Client: My target is a nuclear transport factor 2 family protein from Acidimicrobiales.

Target sequence: MDAPNPEVTQAVVDRVLIDSLQRAYADGVTRRSWGDVASLFLPDATVSLDLVTRPSIELDGPDAIVGFIGPAVDDFEFFEFAIVNSYVDLWPGADPTLATSRVFMCELRVPRGSKERSDAFGRYDDTYRKVDGTWRIASRRYRSLARFPDGTIHPFGG

Starting minibinder sequence: DEELEELMDRFYEMLEELRDEDEGLAEQVDRVEGNIDRWERAYDEVPEEDREEFAKYIVNFSEFMIRRIKERAEEER

Structure prediction before any mutation:
Amino acid sequence: MDAPNPEVTQAVVDRVLIDSLQRAYADGVTRRSWGDVASLFLPDATVSLDLVTRPSIELDGPDAIVGFIGPAVDDFEFFEFAIVNSYVDLWPGADPTLATSRVFMCELRVPRGSKERSDAFGRYDDTYRKVDGTWRIASRRYRSLARFPDGTIHPFGG
Amino acid sequence: DEELEELMDRFYEMLEELRDEDEGLAEQVDRVEGNIDRWERAYDEVPEEDREEFAKYIVNFSEFMIRRIKERAEEER
Repeated sequence: MDAPNPEVTQAVVDRVLIDSLQRAYADGVTRRSWGDVASLFLPDATVSLDLVTRPSIELDGPDAIVGFIGPAVDDFEFFEFAIVNSYVDLWPGADPTLATSRVFMCELRVPRGSKERSDAFGRYDDTYRKVDGTWRIASRRYRSLARFPDGTIHPFGG
Repeated sequence: DEELEELMDRFYEMLEELRDEDEGLAEQVDRVEGNIDRWERAYDEVPEEDREEFAKYIVNFSEFMIRRIKERAEEER
């Protein structure tokens, strides 16, 4: 057999596309290109922010999502978003239009008016949907894991 | 809080001006107003000690989204 099974080929393609979507998010947030970031989410996408020590913040739709993130990033003179590690699970329930991921990430930051780093580490639990050949983020749950230098450490997100 | 209510009244006025100036912005303005309303309703559920910080998020969101709507209108010209 000289060619891969079509299902195996599609799995490789979908994994690469989802990895690229995750990288596009990291790139867009670092560049503070909120239009690009918003386009990565479905119109009905939701984000839940679990800050452990406060009530969850729920964001509905791309505008709410970037409307929260944008001002928060504006607090920092230096801001870089890094993916520490990502695990993607394709096609839960054998549905080729669905995927999930677990992403460990960090924000490397310096607040405006400061010379001191203010780094944040977290975990995304994302779901994705493929619509008209394009994968987009359908939902995200963020859990804060650690903040340095002055933060409580929550190794498993509460 | 009287200061928060005054700021939010101003933001709603600005959003209405944007809707009146450009009918093509109506859907985007409606979505932003819906998100602000949802955040304001959530405000009552926030513990008293966290309300000042949460109010800051509502204000920052509103300012940011008004700026985005104006930028999109300029791009369409």

Consultant: Every structure and effect on binding here is a computational prediction, not a measurement.

Client: In the binder, Tyr57 rests against the target's Ile57 and Phe68, while Ile69 has no stable contact. Is Y57E+I69F a weaker or stronger partner?

Consultant: Stronger, the prediction says, so it becomes the current lead. Glu57 forms a salt bridge with target Arg54, and Phe69 grazes target Asp63. The binder's Arg31 and Asn35 also engage target Asp60. The new charge pairs may help, but neither substitution can be credited alone.

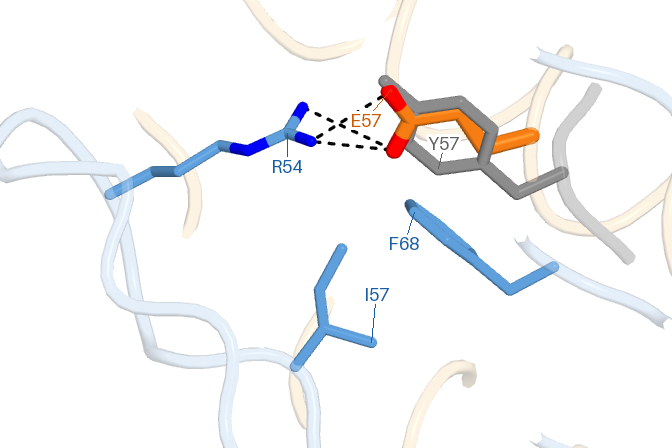
Y57E beside target Arg54, Ile57 and Phe68, with the old side chain gray, the new one orange and target residues blue. Throughout, dashed lines are the polar contacts of just the one model drawn; the description keeps to bonds found in a majority of the models.

Client: Binder Lys56, in helix 3, makes no lasting contact. What affinity change is expected for K56R?

Consultant: None to speak of is predicted, so the current lead stays. Arginine keeps the charge and likewise finds no partner.

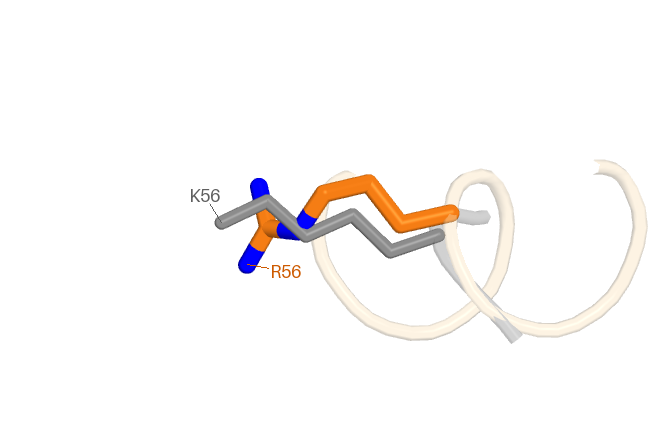
K56R, with no target residue near enough to draw.

Client: Binder Arg68 forms a salt bridge with target Asp63. Would you keep R68S or drop it?

Consultant: Either way, modelled binding doesn't shift, so Arg68 stays. Serine loses the bridge, suggesting that this pairing is dispensable.

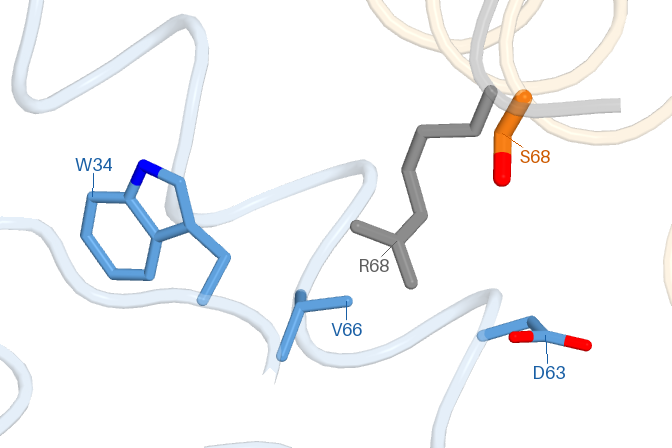
R68S near target Trp34, Asp63 and Val66.

Client: Binder Asn35 hydrogen-bonds to the backbone of target Asp60. Binder Phe61 covers target Ala64 and Gly67, and binder Phe64 covers target Trp34, Gly67, Gly70 and Pro71. Does N35Y+F61L+F64Y loosen the hold?

Consultant: Yes, the predicted hold is greatly reduced, and the mutant has no reliable placement. With several interface residues changed together, the blame can't be assigned.

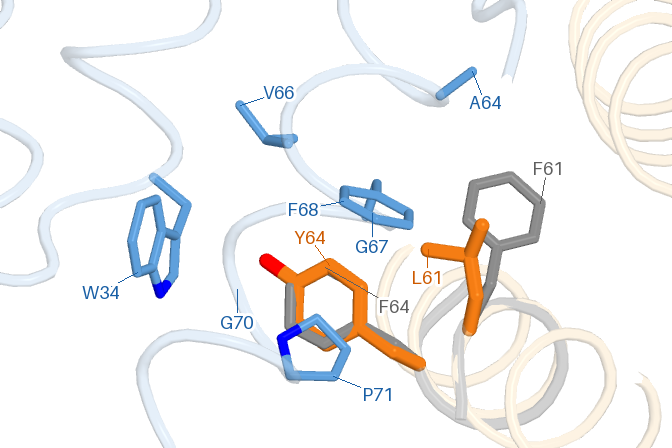
F64Y and F61L, laid onto the earlier design's pose, with target Trp34, Ala64, Val66, Gly67, Phe68, Gly70 and Pro71.

Client: Binder Glu45 just brushes target Pro55. Would ordering E45Q give me a better binder?

Consultant: No, an equivalent one is expected, and the current lead stands. Glutamine brushes the same proline, so the charge seems unimportant here.

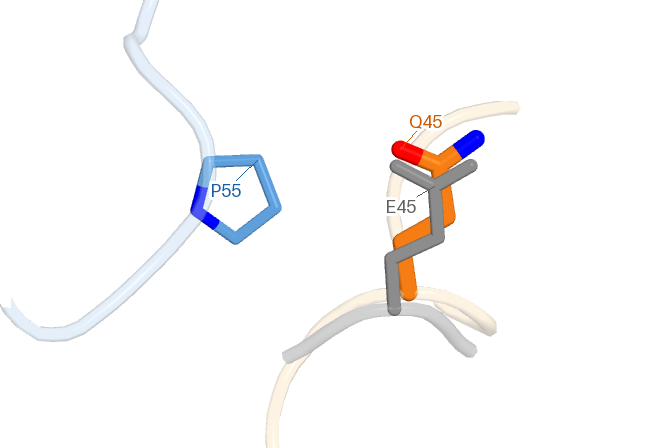
E45Q beside target Pro55.

Client: Binder Arg72 has a salt bridge to target Asp63. Is R72H a weaker or stronger partner?

Consultant: Weaker, it appears from the prediction, with no trustworthy pose. Histidine is shorter and mostly uncharged, so it probably can't sustain the bridge.

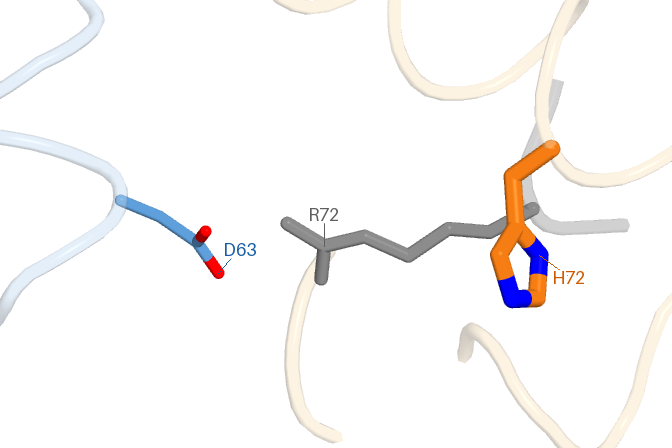
R72H beside target Asp63.

Client: The binder's Arg31 and Arg72 pair with target Asp60 and Asp63, respectively, and its Phe64 lies over the target helix around Gly67. What affinity change is expected for R31Q+F64V+R72K?

Consultant: A large computed decrease. The pose is too uncertain to interpret. Losing a charge, removing a ring and shortening a basic side chain could each contribute.

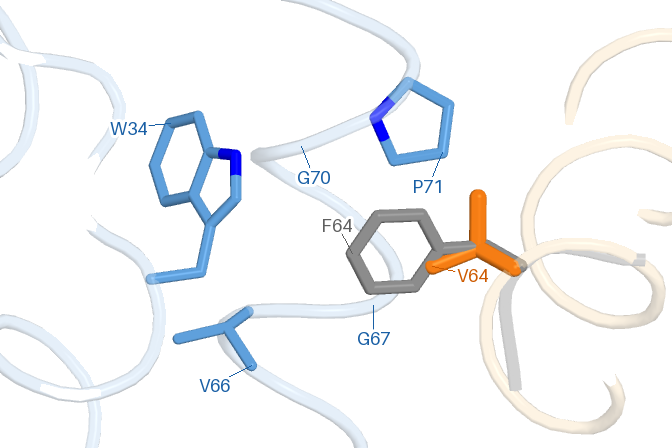
F64V, laid onto the earlier design's pose, with target Trp34, Val66, Gly67, Gly70 and Pro71.

Client: Besides its backbone hydrogen bond, binder Asn35 nestles against target Asp60 and Ala64. Would you keep or drop N35K alone?

Consultant: Drop it; predicted binding suffers badly, and no dependable pose emerges. Lysine might look attractive beside an aspartate, but this spot likely needs a compact amide that fits against the backbone.

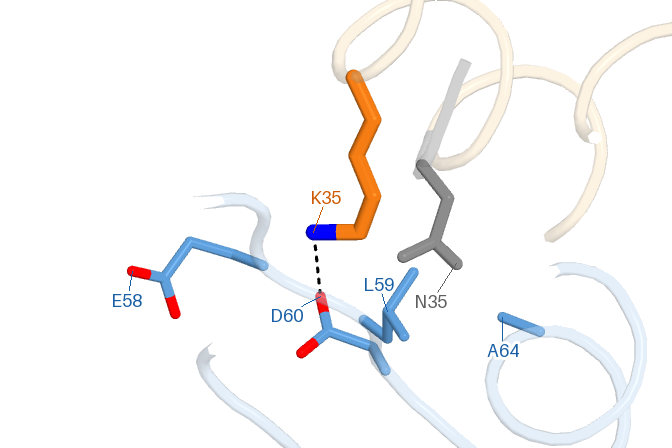
N35K among target Glu58, Leu59, Asp60 and Ala64.

Client: Binder Ala42, in helix 2, has no persistent contact. Does A42V reduce the hold?

Consultant: No, the modelled hold is unaffected, and the current lead remains. Valine makes no stable contact either, perhaps because it is too short.

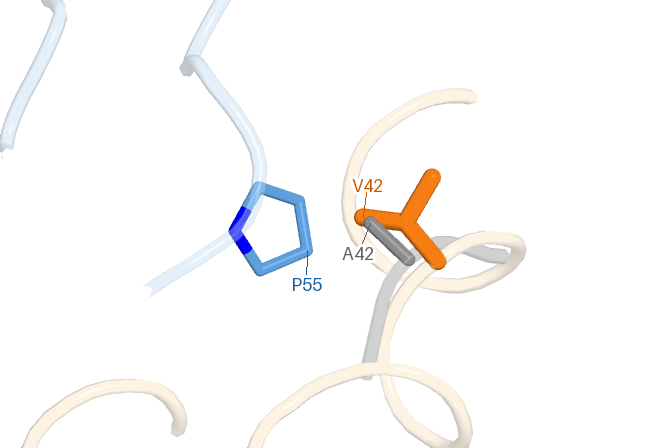
A42V near target Pro55.

Client: Binder Gln28, also in helix 2, only skims target Asp63. Would ordering Q28R give me a better binder?

Consultant: Yes, a far better one by prediction, and it becomes the current lead. Arg28 forms a salt bridge with that aspartate, probably because it supplies both reach and positive charge. Binder Phe69 also settles against it, and binder Arg38 gains a hydrogen bond to the backbone of target Glu58, though binder Trp39 loses some packing.

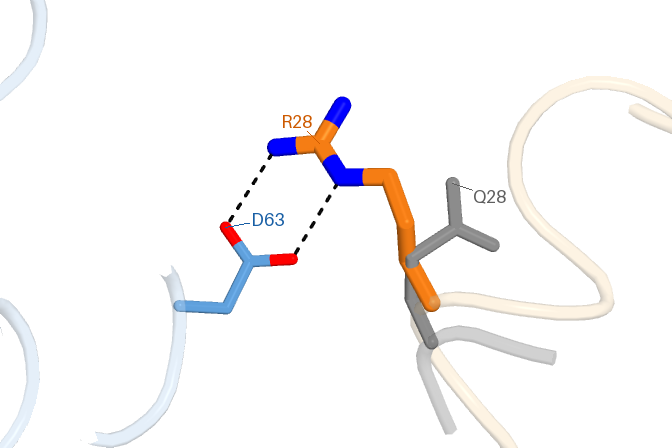
Q28R beside target Asp63.

Client: Binder Phe64 now spans target Trp34, Val66, Gly67, Gly70 and Pro71. Is F64L a weaker or stronger partner?

Consultant: Much weaker, as modelled. Leucine retains only target Gly67 and Pro71. Glycines leave a flat stretch of helix exposed, which a broad ring likely covers better than a branched chain.

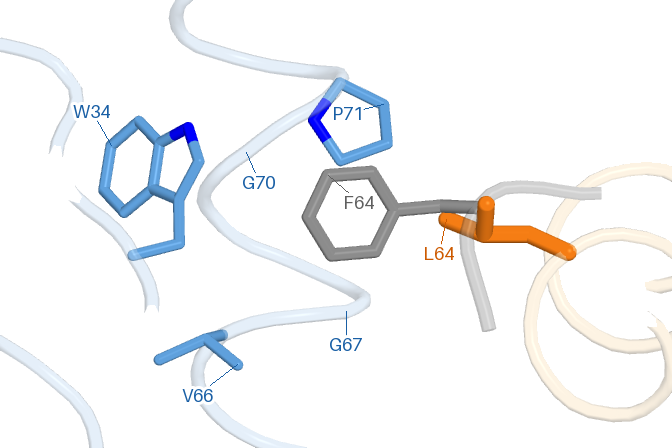
F64L against target Trp34, Val66, Gly67, Gly70 and Pro71.

Client: F64Y changes the same residue on that patch, but keeps a ring. What is the expected affinity change?

Consultant: A large predicted decrease. Tyrosine also keeps only target Gly67 and Pro71. Its hydroxyl may crowd the site or resist burial, so being aromatic seems insufficient.

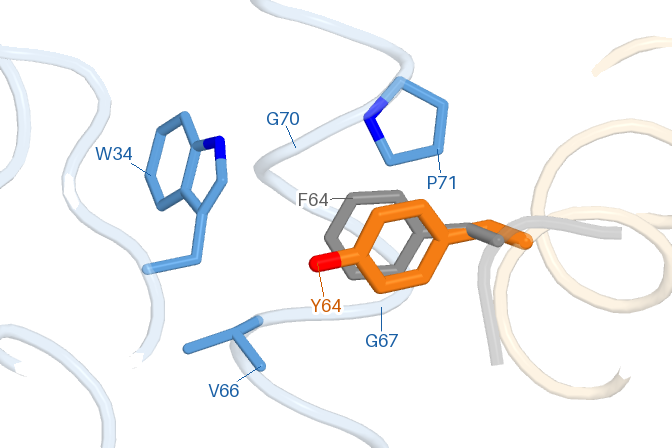
F64Y against target Trp34, Val66, Gly67, Gly70 and Pro71.

Client: Binder Trp39 touches target Leu59 and hydrogen-bonds to the backbone of target Glu58, while binder Phe61 sits on target Ala64 and Gly67. Keep W39E+F61M or drop it?

Consultant: Drop it; computed binding falls sharply. Glu39 only grazes target Ile57 and Glu58, and Met61 lies on target Gly67 and Phe68. A negative charge may be unwelcome beside this acidic, partly hydrophobic strand, though losing the Phe61 ring could also matter.

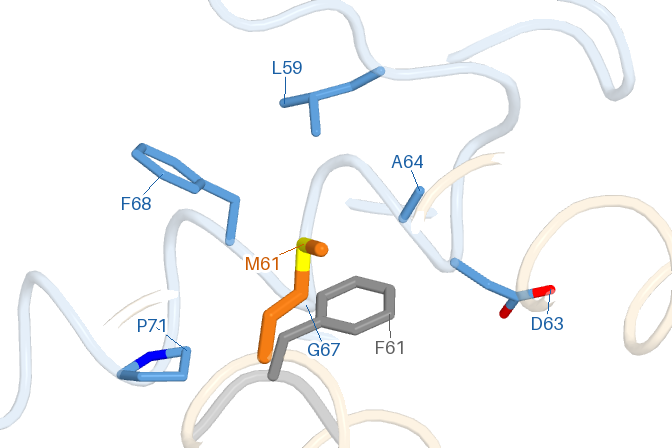
F61M among target Leu59, Asp63, Ala64, Gly67, Phe68 and Pro71.

Client: Binder Ala42 still has no regular partner. Does A42L weaken the hold?

Consultant: No, the predicted hold becomes firmer, making this mutant the current lead. Leu42 lightly touches target Pro55 and Ser56. Binder Trp39 regains target Ile57 and Phe68, and binder Arg31 hydrogen-bonds to the backbone of target Pro43. Leucine may reach a loop that alanine and valine can't, although valine was judged on an earlier lead.

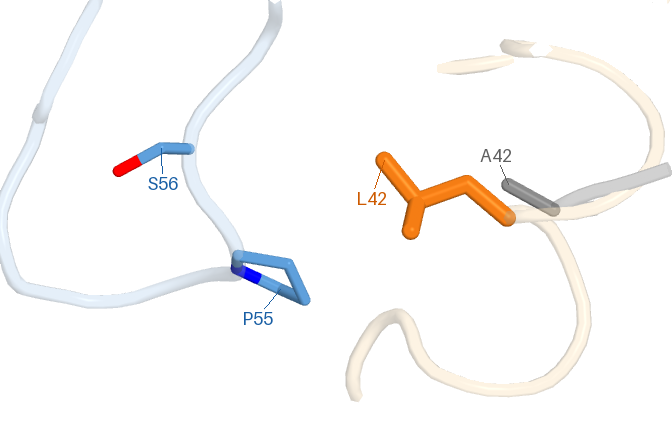
A42L beside target Pro55 and Ser56.

Client: Binder Trp39 now contacts target Ile57, Leu59, Phe68 and the Glu58 backbone. Binder Met65 lies on target Asp63 and Gly67, and binder Ala73 has no stable contact. Would ordering W39L+M65L+A73I give me a better binder?

Consultant: Yes, a better one is predicted, and it becomes the current lead. Leu39 only skims target Ile57, which binder Leu42 now rests against. Leu65 keeps methionine's partners, and Ile73 finds none. The contacts don't readily explain the gain, but tryptophan is evidently replaceable in this combination.

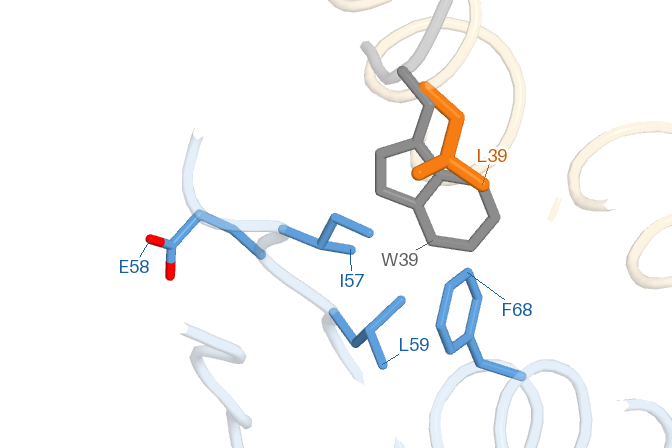
W39L beside target Ile57, Glu58, Leu59 and Phe68.

Client: Binder Val32 makes only glancing contact with target Asp63. Is V32R a weaker or stronger partner?

Consultant: Far weaker in the prediction, with no credible pose. Despite the nearby negative charge, there may be no room for arginine where the small valine sits.

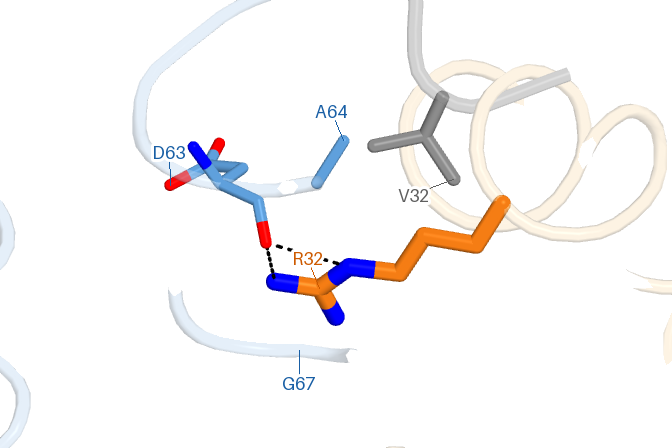
V32R near target Asp63, Ala64 and Gly67.

Client: Binder Phe54 leans on target Ile57, binder Glu57 pairs with target Arg54, and binder Phe64 covers the target's glycine patch. What affinity change is expected for F54M+E57N+F64V?

Consultant: A steep computed decrease. Met54 and Asn57 have no lasting contacts, and Val64 keeps only target Pro71. The earlier Phe64 mutants make that substitution a suspect, but it isn't isolated here.

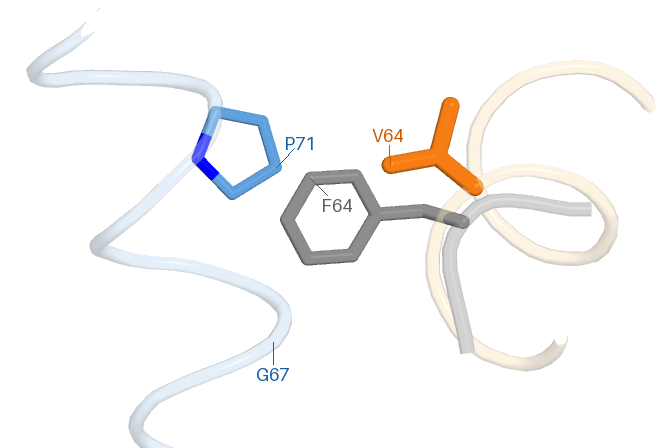
F64V, with the old binder laid onto the new pose, near target Gly67 and Pro71.

Client: The binder's Asp50 brushes target Thr53, its Arg68 now rests on target Val66, and its Phe69 on target Asp63. Would you keep D50L+R68K+F69M?

Consultant: Drop it; modelled binding suffers. Leu50 still brushes the threonine, Lys68 grazes target Asp63, and Met69 loses contact. The bridge from binder Arg28 to that aspartate also disappears, which may contribute.

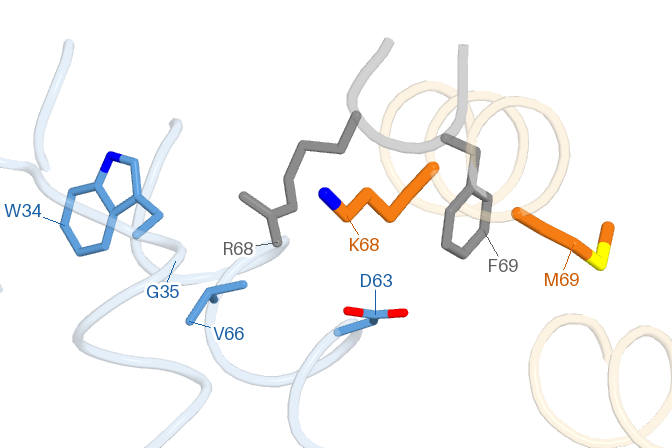
R68K and F69M near target Trp34, Gly35, Asp63 and Val66.

Client: Does F69M alone, replacing the binder ring against target Asp63, reduce the hold?

Consultant: Yes, the predicted hold is reduced. Methionine hardly reaches the aspartate, while binder Phe64 loses target Gly70 and binder Leu65 loses target Gly67. The rigid ring may help seat its neighbours on helix 3.

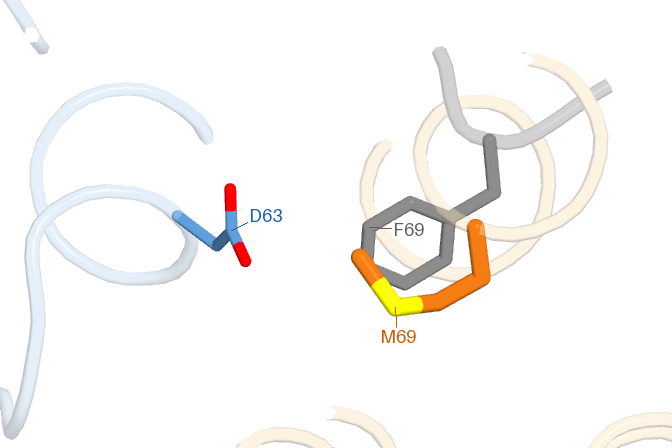
F69M beside target Asp63.

Client: Which design comes out best overall?

Consultant: The current lead, carrying Q28R+W39L+A42L+Y57E+M65L+I69F+A73I. It is predicted to bind far better than the starting design, and its interface is modelled with confidence.

Final sequence: DEELEELMDRFYEMLEELRDEDEGLAERVDRVEGNIDRLERLYDEVPEEDREEFAKEIVNFSEFLIRRFKERIEEER

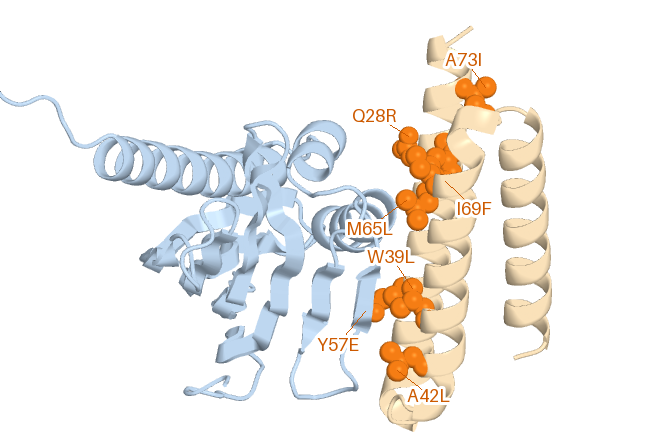
The whole final complex, with the target pale blue, the binder pale orange and side chains that differ from the start as orange spheres.

Client: What does this target want from a binder?

Consultant: The predictions favor hydrophobic cover from binder helix 3 over the target helix running from Asp63 to Pro71. Binder Phe64 is the clearest requirement, accompanied by Phe61, Leu65 and Phe69.

They also favor complementary charges around that patch: binder Arg28 with target Asp63, binder Arg31 with target Asp60, and binder Glu57 with target Arg54. Of these, only Arg28 has its benefit isolated. Along the target's strand, binder Asn35 and Arg38 supply hydrogen bonds to the backbone, while binder Leu42 and Phe54 cover target Ile57.

In the binder, the predictions argue against leucine or tyrosine at 64, methionine at 69, and histidine at 72, even though Arg72 is not among the final design's main contacts. They also disfavor arginine at 32 and lysine at 35. A positive charge near this acidic surface seems to help only where the side chain has room to reach its partner.